The target is the terminase small subunit from an Alphaproteobacteria bacterium.

Target sequence: MTDAAKNNQEIDQELDALATIIKRAERDLADDKMLTIGGLPERTQAVCAKVAEMPVEDGRQYTARLNALISELDTLGKNIASQQQDLLERLTKMDDENPAQNEPEQNGPGQT

Starting binder sequence: MKKILKILEIKLEIQEIIVELKKIILKILKDFGNPSGKTAFFYKEIYESEKALKKLKKRIREIKRKIKK

Predicted starting complex, target first:
């Protein structure tokens, strides 16, 4: 039970570290900070390799946590896409007089 | 333009991670015998995610070309 227990502990710790990096990136994005996710691709590949080497019944226990990571990454990606769209709209507005892209979200009540 | 490029490069990294995670989940489901038919769903999800990755790479190349001009 020694090697399997050590592998599970390492994978649990790495999954927690990945989740922490993602949550920090989400918070930094919400605060309009420039963010990086340095190390995340390499660490994800390493944990995936470890999970792939596990006995199948041990690996299955991580599917819920892996799905949770995917959901958090998908949310982060969508929030980044919103920030990108807002930036593109501002750049287009500054370059082209005043395109009618900012009005459609409401009937144009003129509050902002 | 350089802010847009940085944002897209981060999104590219995130998309690569999502693809890797989906692939390992698919492997687990296949090895365990696909108890709920989720394997087909993940094949589709991986395919769509890889398409999105290719589109993002093309968009990054286009923006890099615009910055040089």
């Amino acid at each position: 039970m020694t090697d399997a227990a050590k592998n599970n502990q390492e994978i649990d710790q790495e999954l927690d570290a990945l989740a922490t990096i993602i949550k920090r990136a989400e918070r930094d994005l919400a605060d309009d900070k420039m963010l990086t996710i340095g190390g995340l691709p390499e660490r994800t590949q390493a944990v995936c390799a470890k999970v792939a080497e596990m006995p199948v019944e041990d690996g299955r226990q991580y599917t819920a946590r892996l799905n949770a990571l995917i959901s958090e990454l998908d949310t982060l990606g969508k929030n980044i896409a919103s920030q990108q769209q807002d930036l593109l709209e501002r750049l287009t507005k500054m370059d082209d007089e005043n395109p009618a892209q900012n009005e459609p979200e409401q009937n144009g009540p003129g509050q902002t | 333009m350089k802010k847009i490029l940085k944002i897209l490069e981060i999104k590219l990294e995130i998309q690569e991670i999502i693809v890797e995670l989906k692939k390992i989940i698919l492997k687990i489901l296949k090895d365990f015998g696909n108890p709920s038919g989720k394997t087909a769903f993940f094949y589709k999800e991986i395919y769509e995610s890889e398409k999105a990755l290719k589109k993002l790479k093309k968009r990054i190349r286009e923006i890099k070309r615009k910055i040089k001009k």

All structures and effects described here come from computer prediction, and none has been confirmed by experiment.

## Mutant 1: A loop proline

What does P35M do to the starting binder, our first baseline? It is predicted to be neutral. Neither proline nor methionine keeps a steady contact with the target from this loop position. The baseline is unchanged.

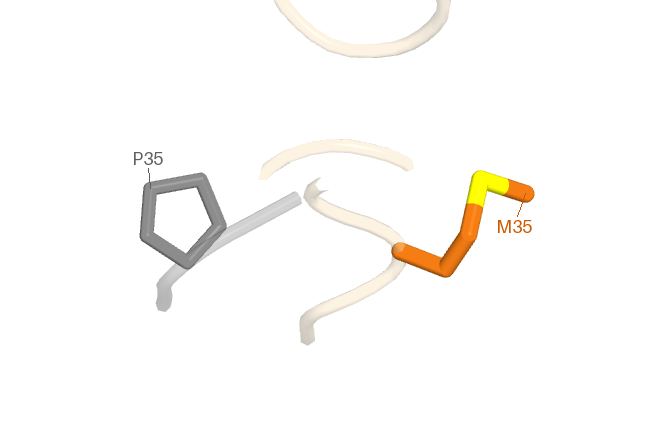
P35M, with no target residue near enough to draw; close-ups show old side chains in gray, new ones in orange and target residues in blue. Dashes in these pictures mark polar contacts in a single prediction; the description keeps to bonds found in a majority of the models.

## Mutant 2: Along the first helix

How do I7T, E13S and L21F fare together? They score level with the baseline and are not kept. T7 still meets target Q84, while the short S13 only grazes target I37 and P41. F21 retains leucine's contacts with target T44, L69 and I70 and adds C48, L66 and L73. This largely hydrophobic patch seems able to take a ring, although the binder shifts its pose.

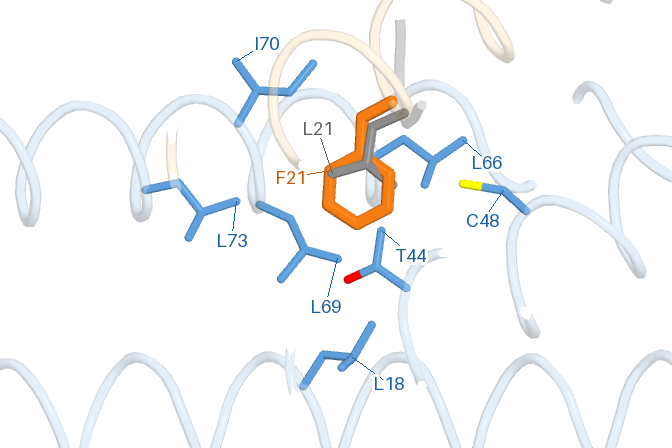
L21F with target L18, T44, C48, L66, L69, I70 and L73.

## Mutant 3: Two amides

What happens with I25N and F32Q? The pair is predicted to be tolerated, without gain. N25 stays against target L66 and turns isoleucine's packing with N67 into a hydrogen bond. Q32 keeps target R60 but loses V56, and binder I28 slips off target R60 and T63. The new bond may offset the lost packing. The baseline stands.

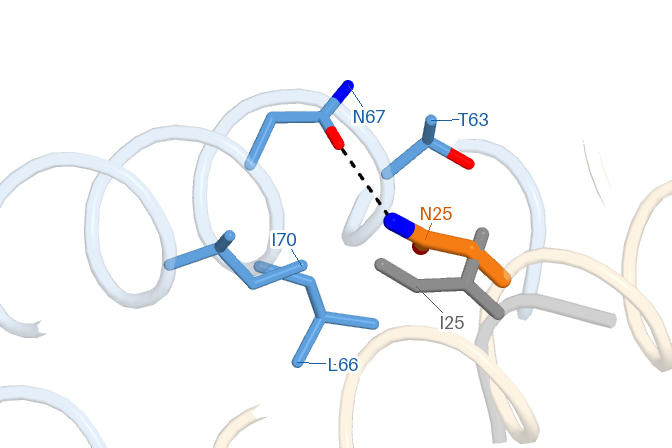
I25N with target T63, L66, N67 and I70.

## Mutant 4: Replacing lysines

Do K3Q and K27F matter? Their computed effect is negligible, and neither is kept. Position 3 only brushes target L87 either way. F27 still rests on target A52 but cannot make lysine's hydrogen bond to its backbone, so that bond appears dispensable.

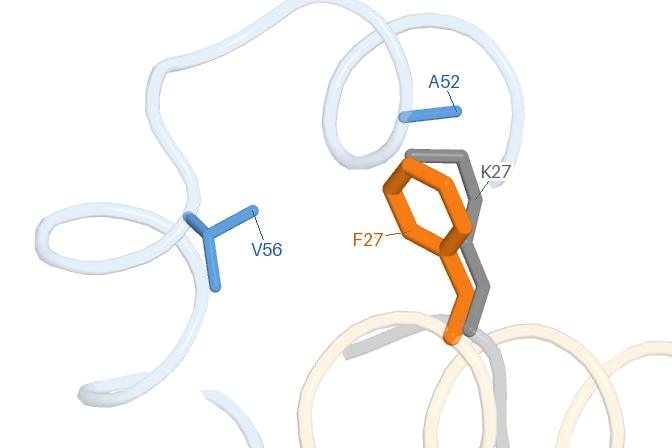
K27F with target A52 and V56.

## Mutant 5: Replacing isoleucines

What follows from I25V and I28K? The mutant is expected to bind about as well as the baseline, which stays. V25 preserves the contacts with target L66 and N67. Binder I28 lies against target V51, G59, R60 and T63, whereas K28 lies along V51 and A52 and hydrogen bonds to their backbone and that of M54. Its flexible chain may compensate by reaching these carbonyl oxygens.

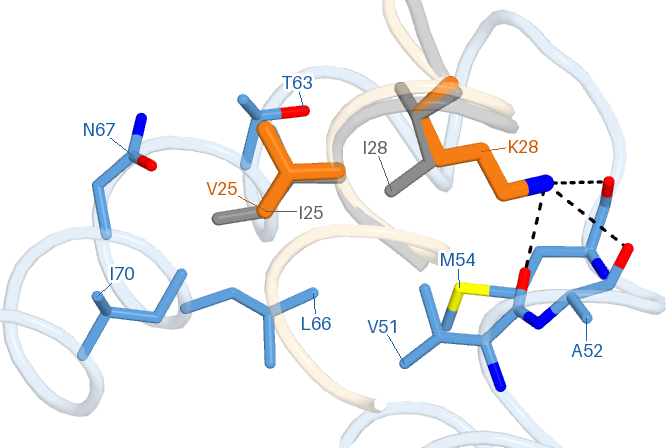
I28K and I25V with target V51, A52, M54, T63, L66, N67 and I70.

## Mutant 6: A ring and an acid

How does the complex respond to I18Y and F32E? Its predicted stability hardly moves. Y18 adds target I70 to isoleucine's partners, L73 and D74. E32 keeps target V56 and R60 and forms a salt bridge with the arginine, while binder I28 loses target T63. Despite the matched charges, the pair brings no net benefit and is left behind.

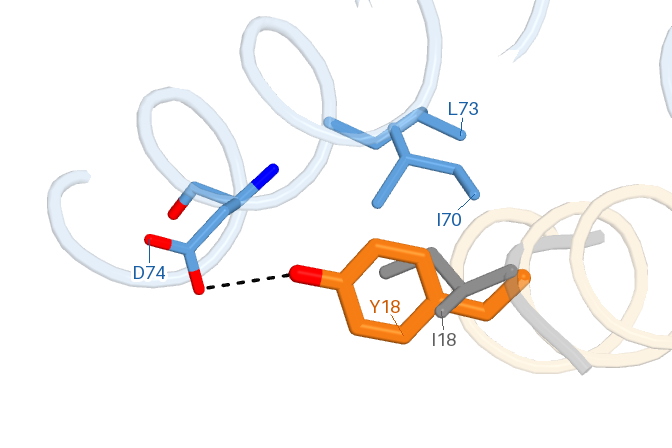
I18Y with target I70, L73 and D74.

## Mutant 7: Two tyrosines and a leucine

What about E20Y, K22L and F32Y? This mutant scores alongside the baseline and is not adopted. Y20 extends from target Q45 to C48, L22 meets I70 as lysine does, and Y32 adds a hydrogen bond to R60. Elsewhere, contacts with target I37, A52 and G59 are lost, perhaps cancelling the gains.

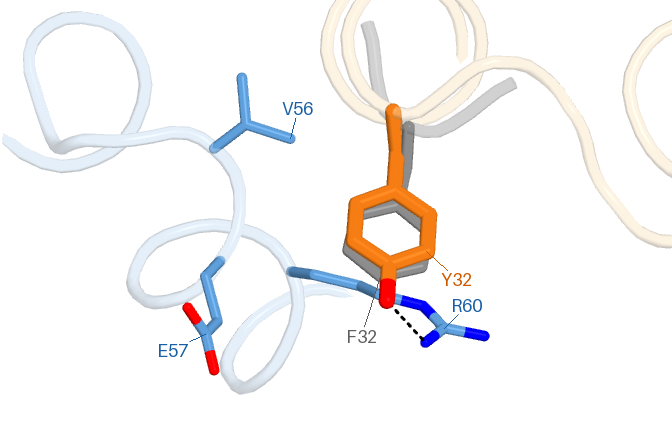
F32Y with target V56, E57 and R60.

## Mutant 8: Alanine at position 32

What does F32A do alone? It is predicted to stabilize the complex and becomes the baseline. Phenylalanine touches target V56 and R60, and alanine touches only R60, so the contacts do not explain the gain. A small, helix-favoring residue may suit this end of the helix better than phenylalanine, glutamine, glutamate or tyrosine, though the last three appear only alongside other changes.

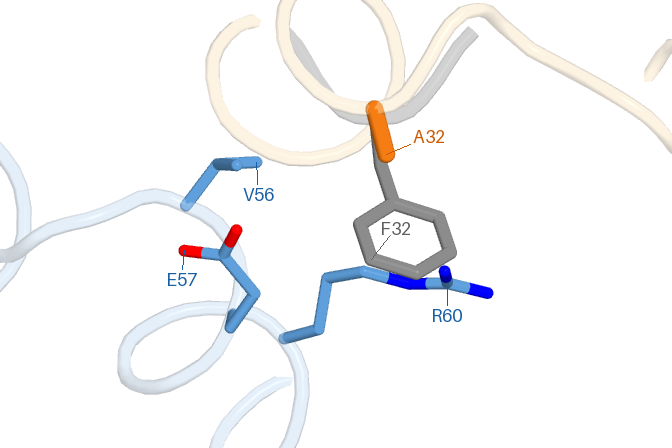
F32A with target V56, E57 and R60.

## Mutant 9: Positions 25 and 28

Where do I25M and I28Y leave the design? They are computed to be unfavorable and are dropped. M25 adds target T63 to L66 and N67. Y28 hydrogen bonds to the backbone of target V51 and gains V56, but loses R60. Binder L21 also loses target L69, and binder A32 loses R60. A rigid ring may fit less easily here than isoleucine or flexible lysine, but methionine could share the blame.

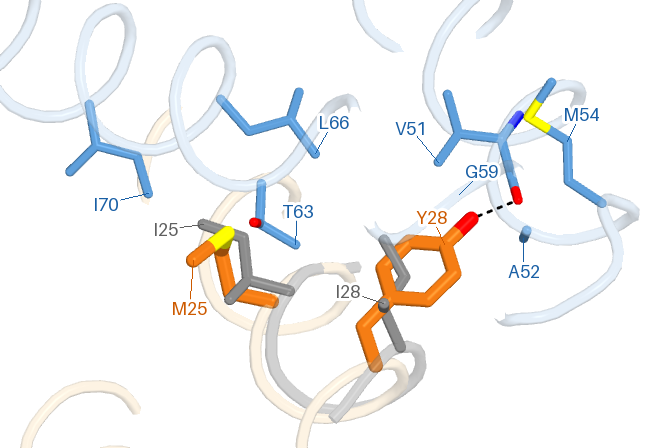
I28Y and I25M with target V51, A52, M54, G59, T63, L66 and I70.

## Mutant 10: The second helix

Does F42L make a difference? It is predicted to be tolerated, with no advantage. Phenylalanine only skims target N67 from the binder's second helix, and leucine makes no lasting contact, so there is little to lose. F42 stays.

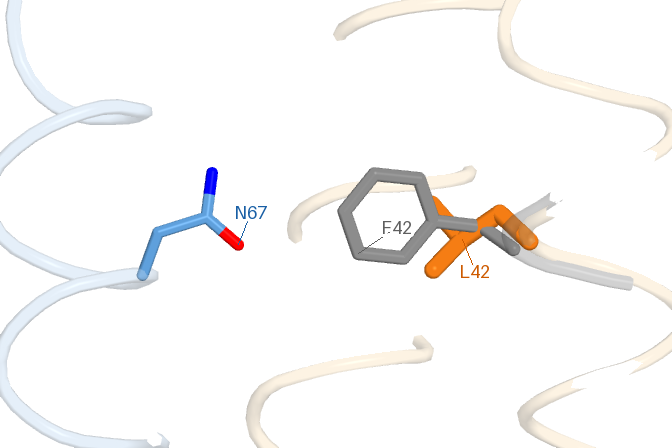
F42L with target N67.

## Mutant 11: Conservative swaps

What comes of I14V, E20D and F42Y? Together they score about the same as the baseline and are not kept. V14 holds target L73 but no longer reaches L76. Position 20 remains marginal, grazing target Q45 instead of C48. The hydroxyl of Y42 allows a hydrogen bond to target N67, without an overall gain in this combination.

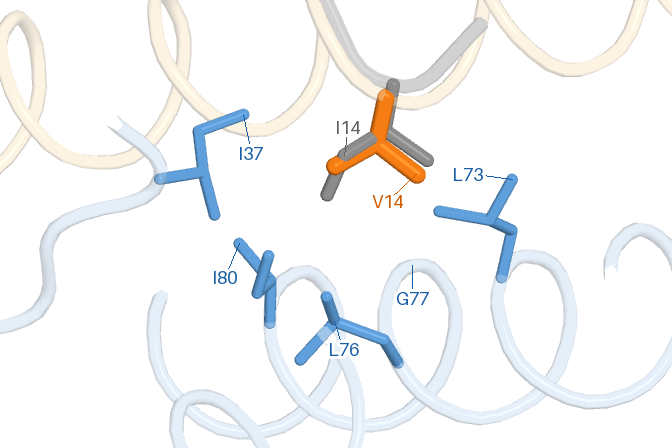
I14V with target I37, L73, L76, G77 and I80.

## Mutant 12: Two glutamines and a leucine

How do L8Q, L21Q and I28L affect the complex? They are predicted to destabilize it greatly, so the baseline stands. Q8 keeps target Q84 and adds a hydrogen bond to it. Q21 keeps target T44 and I70 but loses L69, and L28 keeps V51 and T63 but loses G59 and R60. A polar amide in a patch that accepts leucine and phenylalanine is a plausible cause, although position 21 is not tested alone.

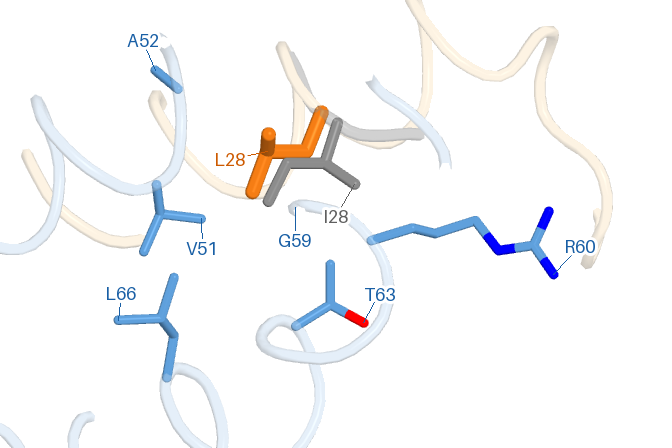
I28L with target V51, A52, G59, R60, T63 and L66.

## Mutant 13: A shorter acid

What is the effect of E13D? It is computed to be neutral and is not adopted. The shorter aspartate keeps target P41 and gives up I37. As with serine earlier, reach at this position seems to matter little.

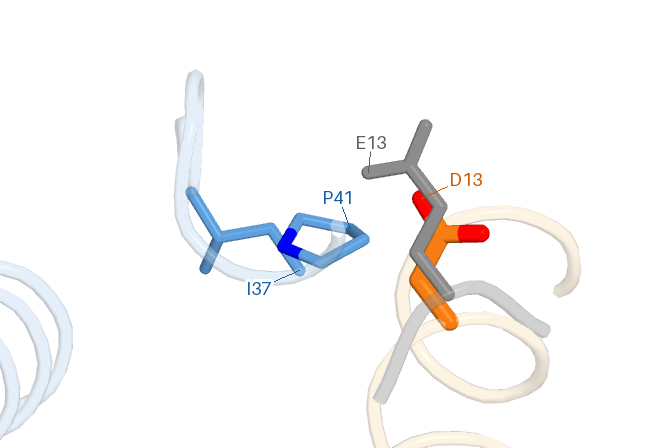
E13D with target I37 and P41.

## Mutant 14: Positions 21, 28 and 31

How does a mutant with L21R, I28F and D31T compare? It is expected to be a far weaker binder and is discarded. No reliable bound arrangement emerges, so its contacts cannot be read. In the baseline, L21 meets target T44, L69 and I70, I28 lies between target V51 and T63, and D31 touches V56. Burying a charge at 21 is probably costly, and a ring at 28 may add to the cost, but the changes cannot be separated.

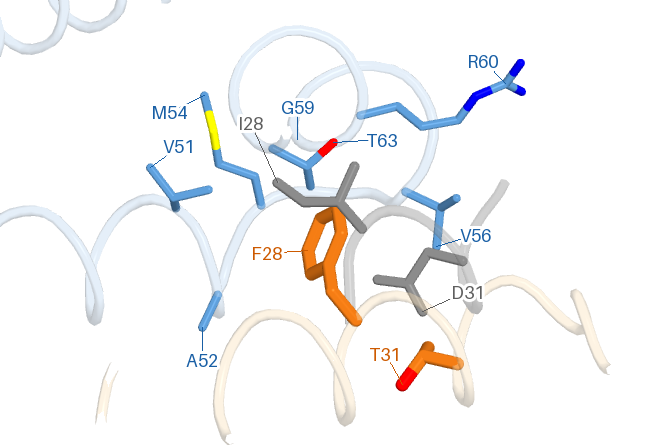
I28F and D31T with target V51, A52, M54, V56, G59, R60 and T63.

## Mutant 15: Positions 11 and 24

What do K11N and I24L bring? They are predicted to be advantageous, and both enter the baseline. Lysine only brushes target G77, I80 and A81, whereas the compact N11 settles against I80. L24 keeps isoleucine's partners, target C48 and A52, and adds V51 and L66, suggesting that its branching better fills this nonpolar patch. Binder K3 also gains a salt bridge with target D32, while binder L21 and I28 lose target L69 and V51, respectively. Either change could drive the gain.

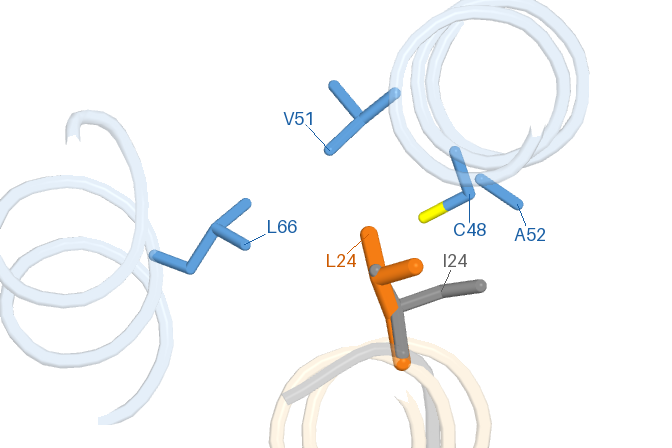
I24L with target C48, V51, A52 and L66.

## Mutant 16: Changes on both helices

What results from K6R, I7L and F42Y? The mutant scores above the baseline and replaces it. R6 loosens lysine's contact with target M34. L7 spreads from target I80 to Q83 and Q84, and Y42 again hydrogen bonds to N67. Binder N11 now bonds to the backbone of target G77 as well. Since Y42 brings no net gain in mutant 11, the broader packing of L7 is a likely contributor, though it is not isolated.

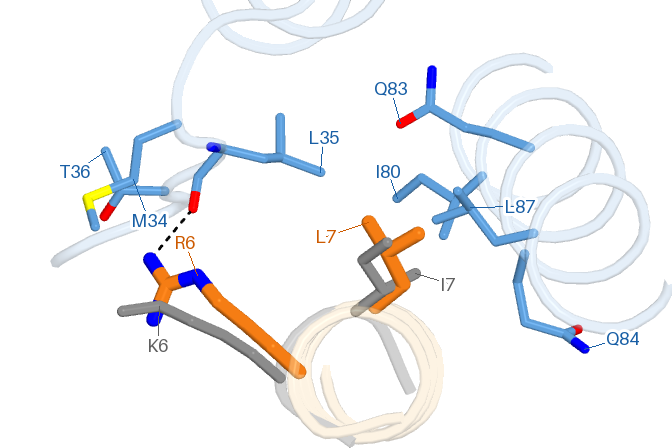
I7L and K6R with target M34, L35, T36, I80, Q83, Q84 and L87.

## Mutant 17: Valine at position 14

What does I14V do on its own? It is predicted to be tolerated but no better, so I14 stays. Valine again keeps target L73 and loses L76, while binder E20 picks up target Q45. A slightly smaller hydrophobic side chain appears sufficient.

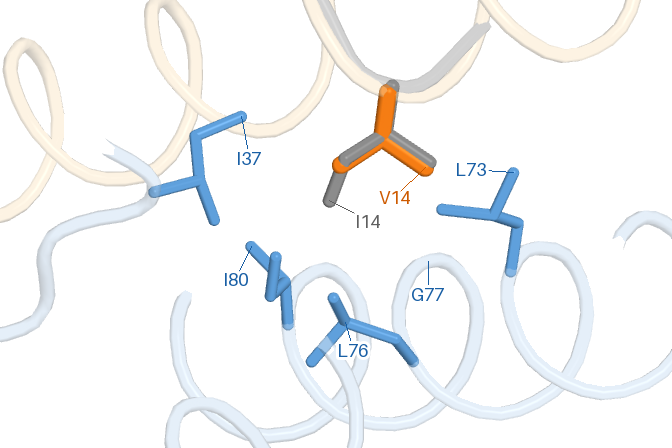
I14V with target I37, L73, L76, G77 and I80.

## Mutant 18: A ring at position 24

How does L24F fare? It scores on a par with the baseline, and leucine is retained. The ring meets the same target residues, C48, V51, A52 and L66, so its bulk finds no new partner. Binder I25 gains target T63, while the salt bridge to target D32 and contacts with P41 and G59 disappear.

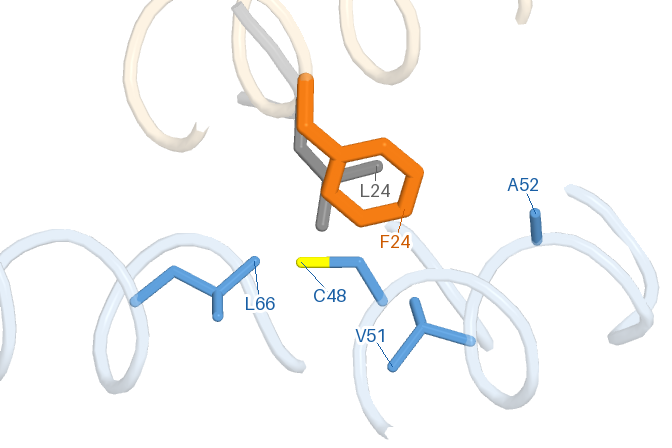
L24F with target C48, V51, A52 and L66.

## What this target wants

The best design is mutant 16, which carries K6R, I7L, K11N, I24L, F32A and F42Y and is predicted to bind far more strongly than the starting binder.

Final binder sequence: MKKILRLLEINLEIQEIIVELKKLILKILKDAGNPSGKTAFYYKEIYESEKALKKLKKRIREIKRKIKK

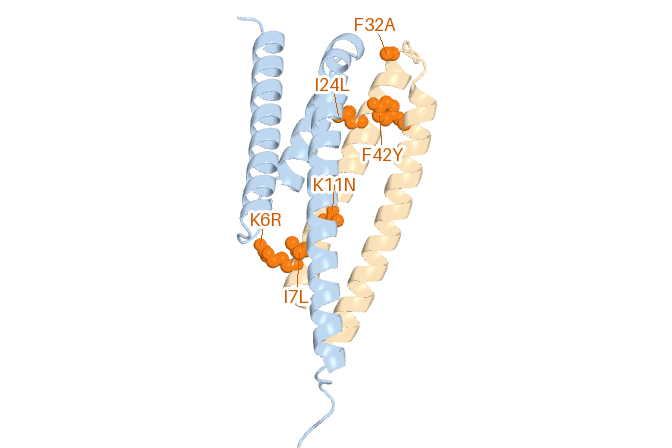
The whole final complex, with the target pale blue, the binder pale orange and side chains that differ from the start as orange spheres.

The predictions favor a long hydrophobic stripe on the binder's first helix. At one end, binder I4, L7 and L8 cover the target's stretch from I80 to L88, and binder I10 meets target L35 and I37. In the middle, binder I14, I17 and I18 gather around target L73, and L21 meets target T44 and I70. Further along, binder L24 fills the patch of target C48, V51, A52 and L66, beside binder I25 and I28. Leucine or phenylalanine serves at 21 and 24, and isoleucine or valine at 14.

Around this stripe, the favored design has a small alanine at 32 facing target R60, an asparagine at 11 bonding to the backbone of target G77, and a tyrosine at 42 bonding to target N67. Only the alanine's benefit is shown alone. Binder positions 13, 20, 27 and 35 appear permissive.

The predictions argue against polar or charged residues at 21 and against rings or leucine at 28, although each appears only in combined changes. Extra hydrogen bonds or salt bridges do not by themselves assure a predicted gain.